The target is the Rap1a immunity protein domain-containing protein from Methylocystis echinoides.

Target sequence: MVTRRRSSLAFALATALILCSGEAFSEDVFNGNRMYNLCTTGKSNPAVKSHATTYVSGVLNTLQLVQSSKSFPKLVCLPDGVTYEQAVDIFCKYLEQNPEQRSKNSAILIVASLARAFPCPN

Starting minibinder sequence: DEDAYIIFAEGAFEFLRQAIKYIKKNGDKDPTEAAEYLIEKLASFLSSRIAGKSPGSPKAERRIKRRLKKLERKVLD

This is the structural model for those sequences.
């Protein structure tokens, strides 16, 4: 039974998004809980540390691309010499210190943590 | 371990998905055009990285390219 107030198109779009929710926010999407597990396990497992570092580097390379666009704000201004390992350490510390945030999207948390550590001038 | 290119691409496209959602909600003038440009640039960058840095199995390269195309289409949808 479908309650239609004015437009069936809006309902059809909402229904399609709900049915595709696993596609958009599926079990395959890393959140902060998954990334925190990589942070802790990676302390003693180089392959797990490499997984986290590689994922973070993918996010940060894309951030650099997107920030070069006038359609997106500059959120992170990395000083010279910051490595991807350092960025992962900052991100992992953020997750450790902010357990209430871990359910959020991992790419967003990576950028949020680095924006706090390396903000851009206004 | 996993295919490093796939892990890198998963992070790259996941952030791009979030950035495009932001651009579409907050874009000043042609948000769709800006989004399409960024998708093309990232896809090109990732494709060039595969071609230059994975001389191993041709089967592995084709599998990686197919998965990258799937990730790209997901962003476009």
């Amino acid at each position: 039974m479908v309650t239609r107030r004015r437009s069936s198109l809006a309902f059809a779009l909402a229904t399609a998004l709900i049915l595709c929710s696993g596609e958009a926010f599926s079990e395959d999407v890393f959140n902060g809980n998954r990334m925190y597990n990589l942070c802790t396990t990676g302390k003693s497992n180089p392959a797990v540390k490499s997984h986290a570092t590689t994922y973070v580097s993918g996010v940060l390379n894309t951030l650099q691309l997107v920030q070069s666009s006038k359609s997106f704000p500059k959120l992170v201004c990395l000083p010279d010499g910051v490595t991807y390992e350092q960025a992962v350490d900052i991100f992992c510390k953020y997750l450790e210190q902010n357990p209430e945030q871990r359910s959020k999207n991992s790419a967003i948390l990576i950028v949020a943590s680095l924006a706090r550590a390396f903000p851009c001038p206004n | 371990d996993e295919d490093a290119y796939i892990i890198f691409a998963e992070g790259a496209f996941e952030f791009l998905r979030q950035a495009i959602k932001y651009i579409k909600k907050n874009g000043d003038k042609d948000p769709t055009e800006a989004a399409e440009y960024l998708i093309e640039k990232l896809a090109s960058f990732l494709s060039s990285r595969i071609a230059g840095k994975s001389p191993g199995s041709p089967k592995a390269e084709r599998r990686i390219k197919r998965r990258l195309k799937k990730l790209e289409r997901k962003v476009l949808d």

Every structure and every effect on binding described here is a computed prediction, not a measurement.

## Variant 1

The starting binder is the first reference. Its F15 lies against target V59, T62, L63, V66, F72, A107 and V111, while its K74 has no steady contact. What follows from replacing F with W at position 15 and K with A at position 74?

Prediction: Predicted affinity is about the same, and the reference stays. Binder W15 gives up target V66 but reaches L75 and I108, suggesting that this hydrophobic patch has room for a larger ring.

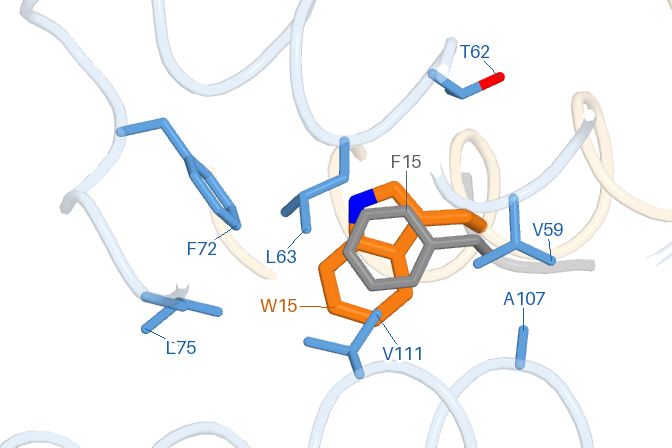
F to W at position 15, old side chain gray and new orange, with target residues including V59, F72 and L75 in blue. Each close-up shows one of several predicted models, with close polar atoms joined by dashes; some don't hold up in repeat predictions, and the text doesn't count them.

## Variant 2

Binder F8 touches target S57, G58 and N61, E10 touches target Y55, A19 target V66 and F72, and K41 target L65. What happens with F to N at position 8, E to D at 10, A to E at 19 and K to P at 41?

Prediction: The replacements are predicted to destabilize the complex greatly and are dropped. No reliable binding arrangement emerges. Proline may break the binder's second helix, and glutamate would face a hydrophobic surface.

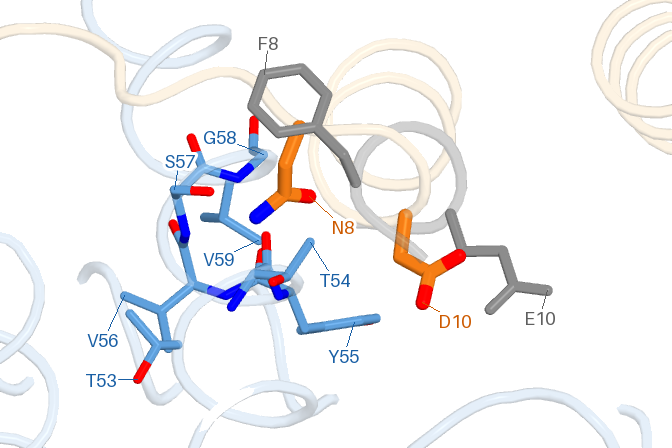
F to N at position 8 and E to D at 10, overlaid on the reference pose near target Y55, S57 and G58.

## Variant 3

Binder I7 rests on target H51, T54 and Y55, and binder F8 on target S57, G58 and N61. How do I to R at position 7 and F to H at 8 fare?

Prediction: Predicted affinity falls sharply, so the reference stands. The binder cannot be placed with confidence, perhaps because polar side chains cover this target helix poorly.

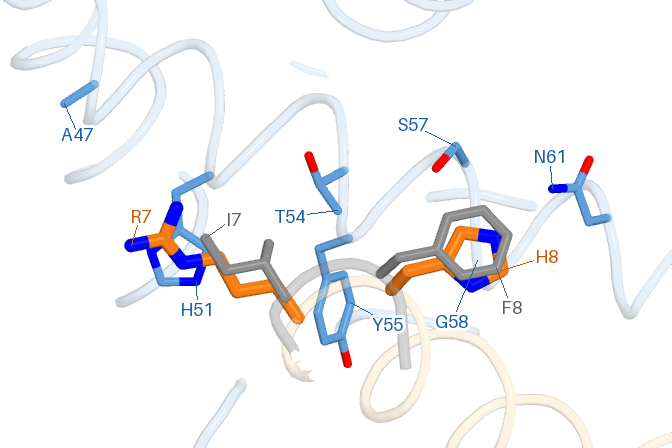
I to R at position 7 and F to H at 8, with target H51, T54, Y55 and N61.

## Variant 4

Binder F15 occupies the hydrophobic patch around target V59 and L63, and binder I23 meets target S71 and F72. What comes of F to E at position 15 and I to P at 23?

Prediction: This is expected to be a far weaker binder and is discarded. Its placement is uncertain. Burying a charge and distorting the binder's first helix are both plausible costs.

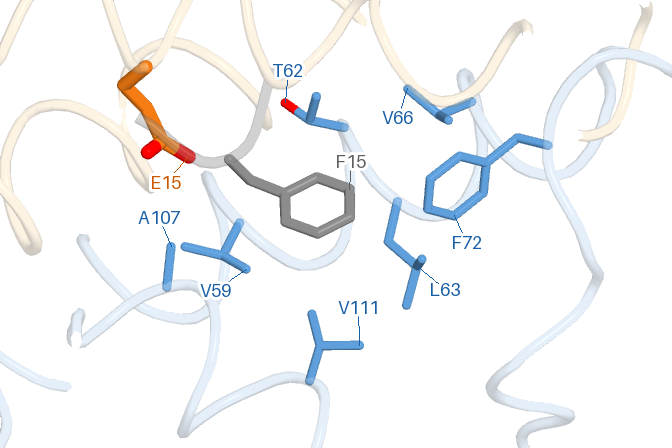
F to E at position 15, overlaid on the reference pose among target V59, L63 and V111.

## Variant 5

Binder Y22 lies against the target loop at F72 and P73, and binder I23 at S71 and F72. What is the effect of Y to H at position 22 and I to A at 23?

Prediction: The modelled interaction gets weaker, and neither replacement is kept. The binder shifts: its H22 meets target A16, its A23 has no steady partner, and its A12 and L16 lose target T62. The larger side chains probably held it against the loop.

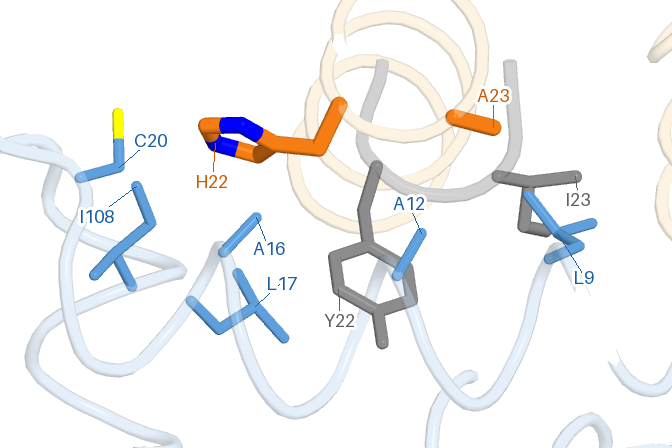
Y to H at position 22 and I to A at 23, with the old binder overlaid on the new pose near target A16 and L17.

## Variant 6

Binder F15 spans the hydrophobic patch, including target F72 and V111, while binder K74 has no steady partner. What about F to L at position 15 with K to R at 74?

Prediction: Predicted affinity rises, and this becomes the reference. Binder L15 keeps target V59, T62, L63, V66 and A107, while R74 makes no lasting contact. Leucine may fit more comfortably, but the contacts alone do not explain the gain.

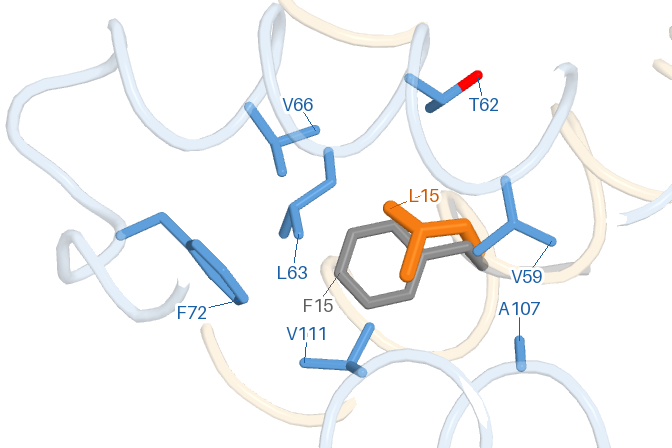
F to L at position 15, with target V59, T62, L63, V66 and A107.

## Variant 7

Binder F8 rests on target S57, G58 and N61, and A19 on target V66 and F72. Binder G11 grazes target Y55, G58 and V59, and A34 grazes target S71. What follows F to L at position 8, G to M at 11, A to L at 19 and A to Y at 34?

Prediction: Predicted affinity is much lower, and the reference holds. No dependable pose results. Added bulk, particularly in place of glycine, may keep the helices apart.

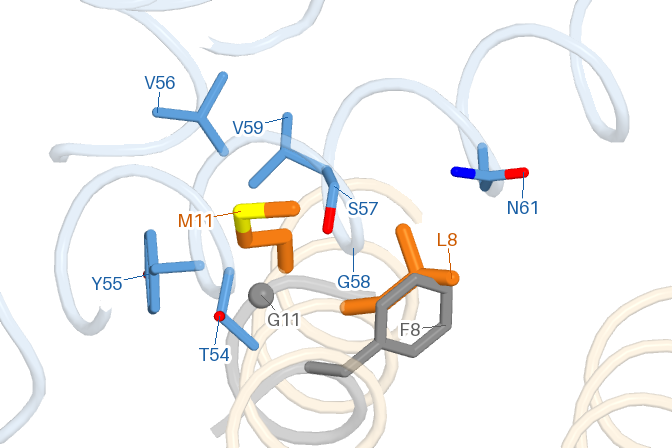
F to L at position 8 and G to M at 11, overlaid on the reference pose near target Y55, G58 and V59.

## Variant 8

Binder A4 and A34 only brush target T54 and S71, respectively, and binder D3 and R49 lack steady contacts. What results from D to E at position 3, A to L at 4, A to E at 34 and R to L at 49?

Prediction: The set is predicted to stabilize the complex and is carried forward. Binder L4 and F8 now press on target T54, and binder E34 hydrogen bonds to target S69. Longer side chains at 4 and 34 probably extend the interface, though neither is tested alone.

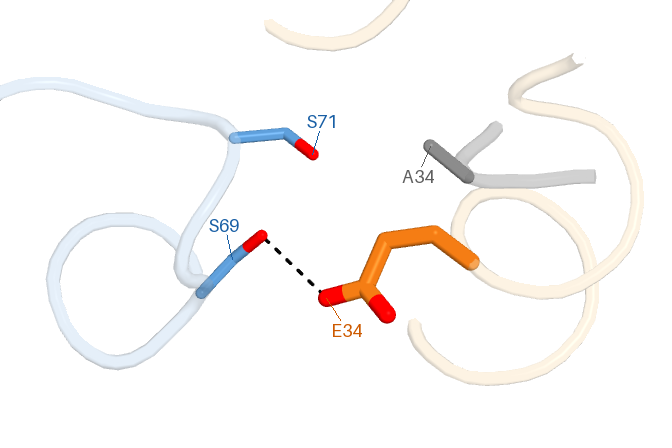
A to E at position 34, with target S69 and S71.

## Variant 9

Binder E10 touches target Y55, while binder E14 hydrogen bonds to target N105 and touches A107. What does E to Q at both positions 10 and 14 do?

Prediction: Predicted affinity falls, so both glutamates stay. Binder Q10 moves to target F30, and Q14 adds hydrogen bonds to target Y55 and the F30 backbone. These extra bonds do not explain the decline, which may reflect the lost negative charge.

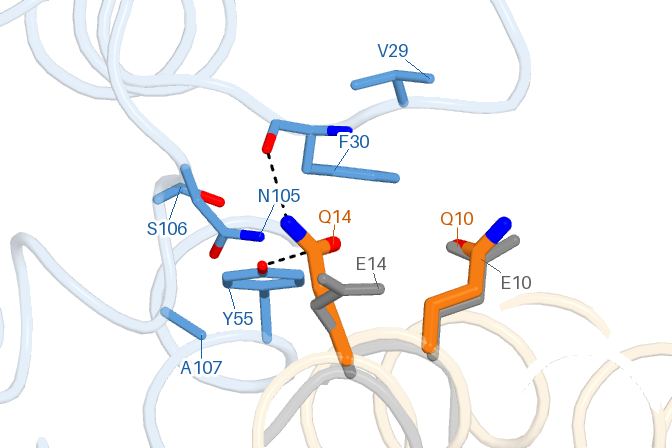
E to Q at positions 10 and 14, with target F30, Y55 and N105.

## Variant 10

Binder A12 sits on target G58, its backbone hydrogen bonded to target T62, and binder P31 has no steady contact. How do A to S at position 12 and P to A at 31 fare?

Prediction: The modelled interaction gets stronger, giving a new reference. Binder S12 hydrogen bonds to target T62 and the G58 backbone, and binder E34 gains a bond to target S71. A small hydroxyl seems to suit this close approach, although removing proline may also help the binder's second helix.

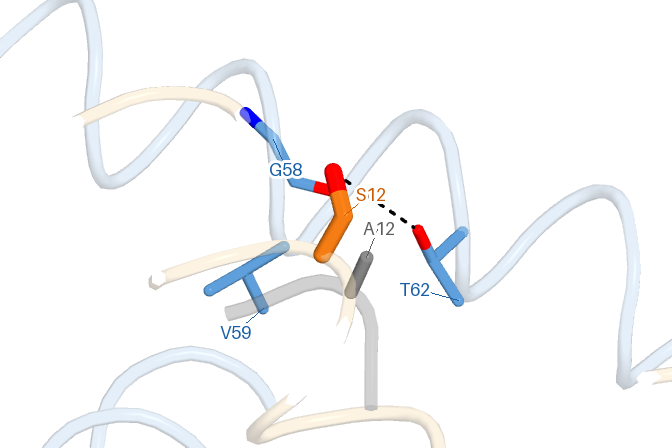
A to S at position 12, with target G58, V59 and T62.

## Variant 11

Binder L15 occupies the hydrophobic patch, K25 has no steady partner, E34 bonds to target S69 and S71, and L38 touches target L65 and V66. What follows L to F at position 15, K to R at 25, E to Q at 34 and L to M at 38?

Prediction: A weaker binder is expected, and the reference remains. Binder F15 regains target F72 and V111, but Q34 loses target S69, M38 loses target L65, and S12 loses its bond to target T62. Those losses may outweigh the ring's wider reach.

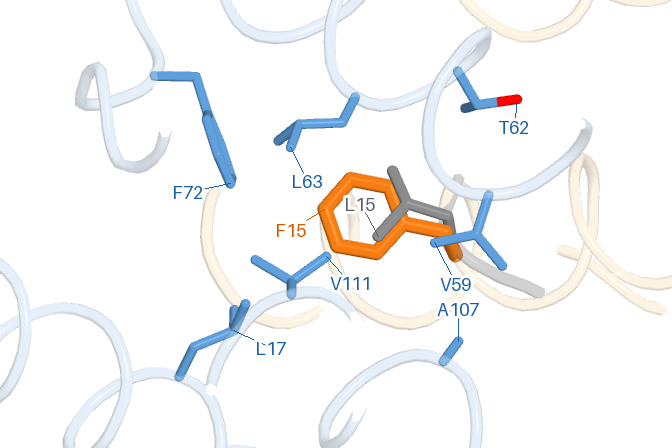
L to F at position 15, with target V59, L63, F72 and V111.

## Variant 12

Binder E14 bonds to target N105, A19 touches target V66 and F72, Y22 touches target F72 and P73, and F45 grazes target N61. What comes of E to Q at position 14, A to L at 19, Y to M at 22 and F to N at 45?

Prediction: Predicted affinity falls steeply, and nothing is kept. The binder shifts, its Q14 retaining target N105 while its L19 and M22 lose target F72. Disturbed packing against the target loop is a likely contributor.

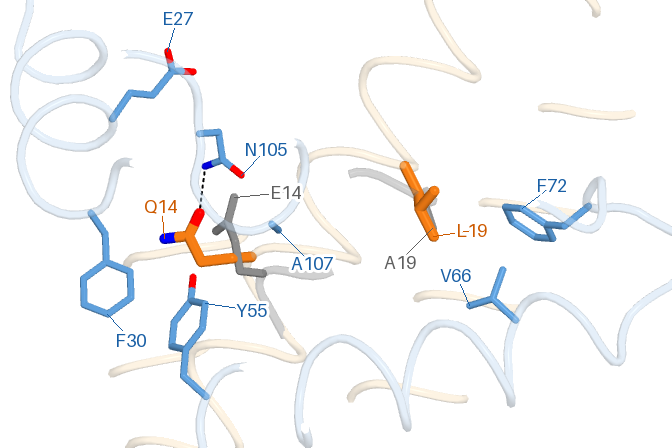
E to Q at position 14 and A to L at 19, with target V66, F72 and N105.

## Variant 13

Binder A19 nestles against target V66 and F72, while binder E40 makes no steady contact. What happens with A to V at position 19 and E to R at 40?

Prediction: The pair is predicted to destabilize the complex severely and is dropped. Binder V19 and L15 lose target V66, and binder Y22 leaves target F72 and P73. Branched valine probably crowds a space suited to alanine, though the charge reversal could contribute.

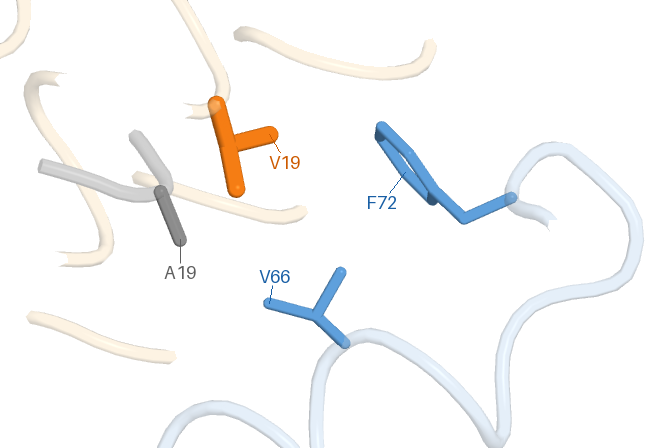
A to V at position 19, with target V66 and F72.

## Variant 14

Binder L4 and I7 share target T54, I23 meets target S71 and F72, and L42 brushes target T62 and L65. What about L to E at position 4, I to K at 7, I to W at 23 and L to R at 42?

Prediction: The modelled interaction gets far weaker, leaving the reference in place. With no trustworthy pose the cause is unclear, but charges at formerly hydrophobic positions could upset both interface and fold.

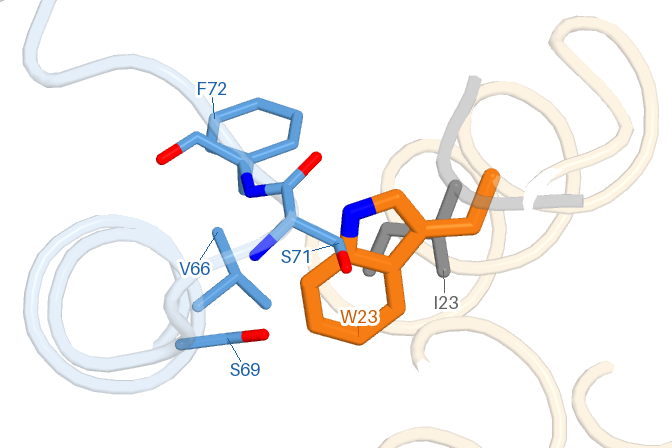
I to W at position 23, overlaid on the reference pose near target S71 and F72.

## Variant 15

Binder F8 covers target T54, S57, G58 and N61, and binder E14 bonds to target N105. What results from F to Y at position 8 and E to D at 14?

Prediction: Predicted affinity is far lower, so neither is adopted. Binder Y8 hydrogen bonds to target N61, D14 trades target N105 for Y55, and S12 no longer rests on target G58. Aspartate may be too short, and the added hydroxyl may disturb close packing.

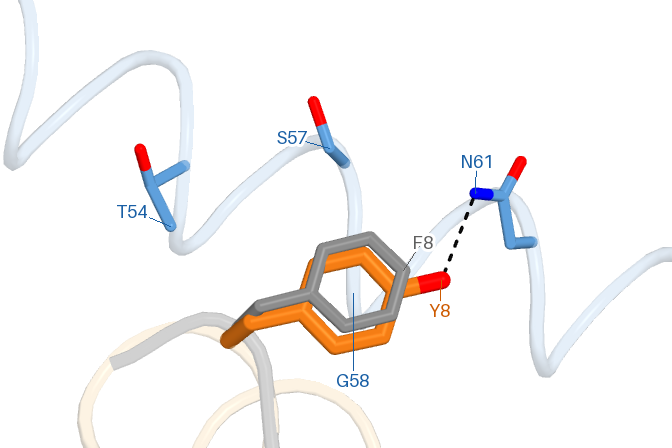
F to Y at position 8, with target T54, S57, G58 and N61.

## Variant 16

Binder L4 and F8 share target T54, E10 grazes target Y55, and L15 sits in the hydrophobic patch. How do L to F at position 4, F to Q at 8, E to L at 10 and L to Q at 15 fare?

Prediction: The variant is expected to be a much weaker binder and is set aside. No convincing placement is found, plausibly because glutamines replace two central hydrophobic side chains.

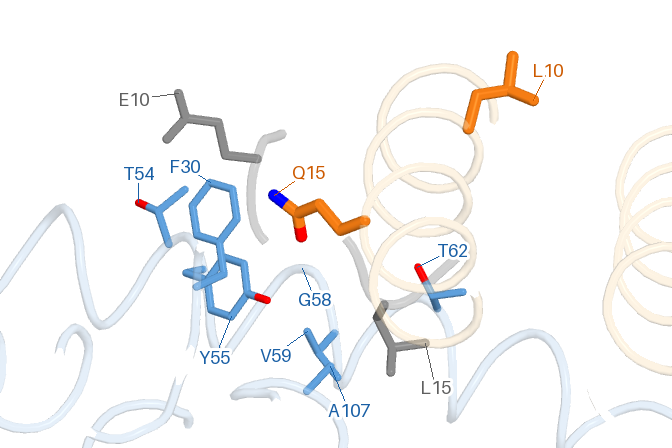
L to Q at position 15 and E to L at 10, with target Y55, V59 and T62.

## Variant 17

Binder E14 engages target N105 and A107, while binder L16 skims target T62 and V66. What follows E to D at position 14 and L to M at 16?

Prediction: Predicted affinity is lower, and the reference is retained. Binder M16 settles on target T62 and V66, but D14 again switches to target Y55, and L15 loses target V66 and A107. Glutamate's reach appears to matter, though methionine might also displace its neighbor.

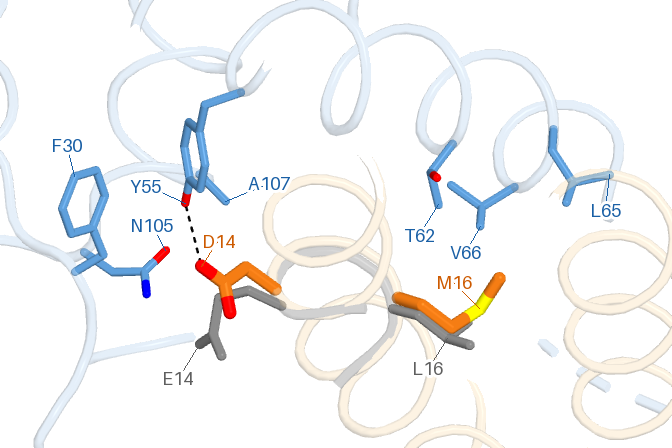
E to D at position 14 and L to M at 16, with target Y55, T62, V66 and N105.

## Variant 18

Binder I7 touches target H51, T54 and Y55, and binder E33 has no steady partner. What is the effect of I to A at position 7 and E to K at 33?

Prediction: The modelled interaction is essentially unchanged, and the reference stays. Binder A7 loses only target Y55, while binder L4 gains target S50, which may compensate.

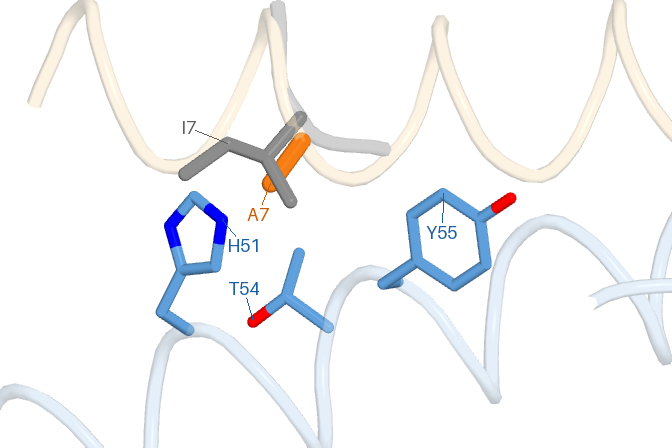
I to A at position 7, with target H51, T54 and Y55.

## What the predictions favor

The best design is variant 10, which includes the replacements from variants 6 and 8. Its predicted affinity is far higher than the starting binder's, and its interface is modelled with confidence.

Final sequence: DEELYIIFAEGSFELLRQAIKYIKKNGDKDATEEAEYLIEKLASFLSSLIAGKSPGSPKAERRIKRRLKKLERRVLD

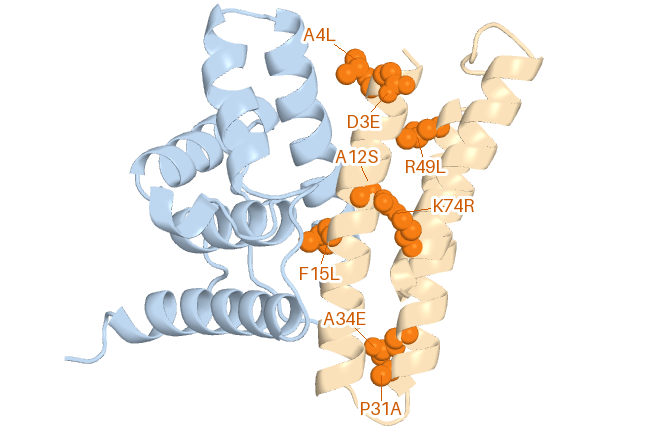
The final complex, target pale blue and binder pale orange, with side chains that differ from the start as orange spheres.

Because replacements always came in groups, preferences at single positions are inferences. Along the binder's first helix, the predictions favor hydrophobic side chains: L4 and F8 near target T54, L15 in the patch around target V59, L63 and V66, and Y22 and I23 against target F72. Position 15 also accommodates aromatic rings, and position 7 tolerates alanine. Small residues appear to suit the close approaches at binder G11, S12 and A19.

The favored polar contacts run from binder S12 to target G58 and T62, from binder E14 to target N105, and from binder E34 to target S69 and S71. On the second helix, binder L38 and K41 add packing against target L65. The predictions disfavor variants with polar side chains at 8 or 15, extra bulk at 11 or 19, a shorter or neutral residue at 14, or new prolines in the helices that face the target.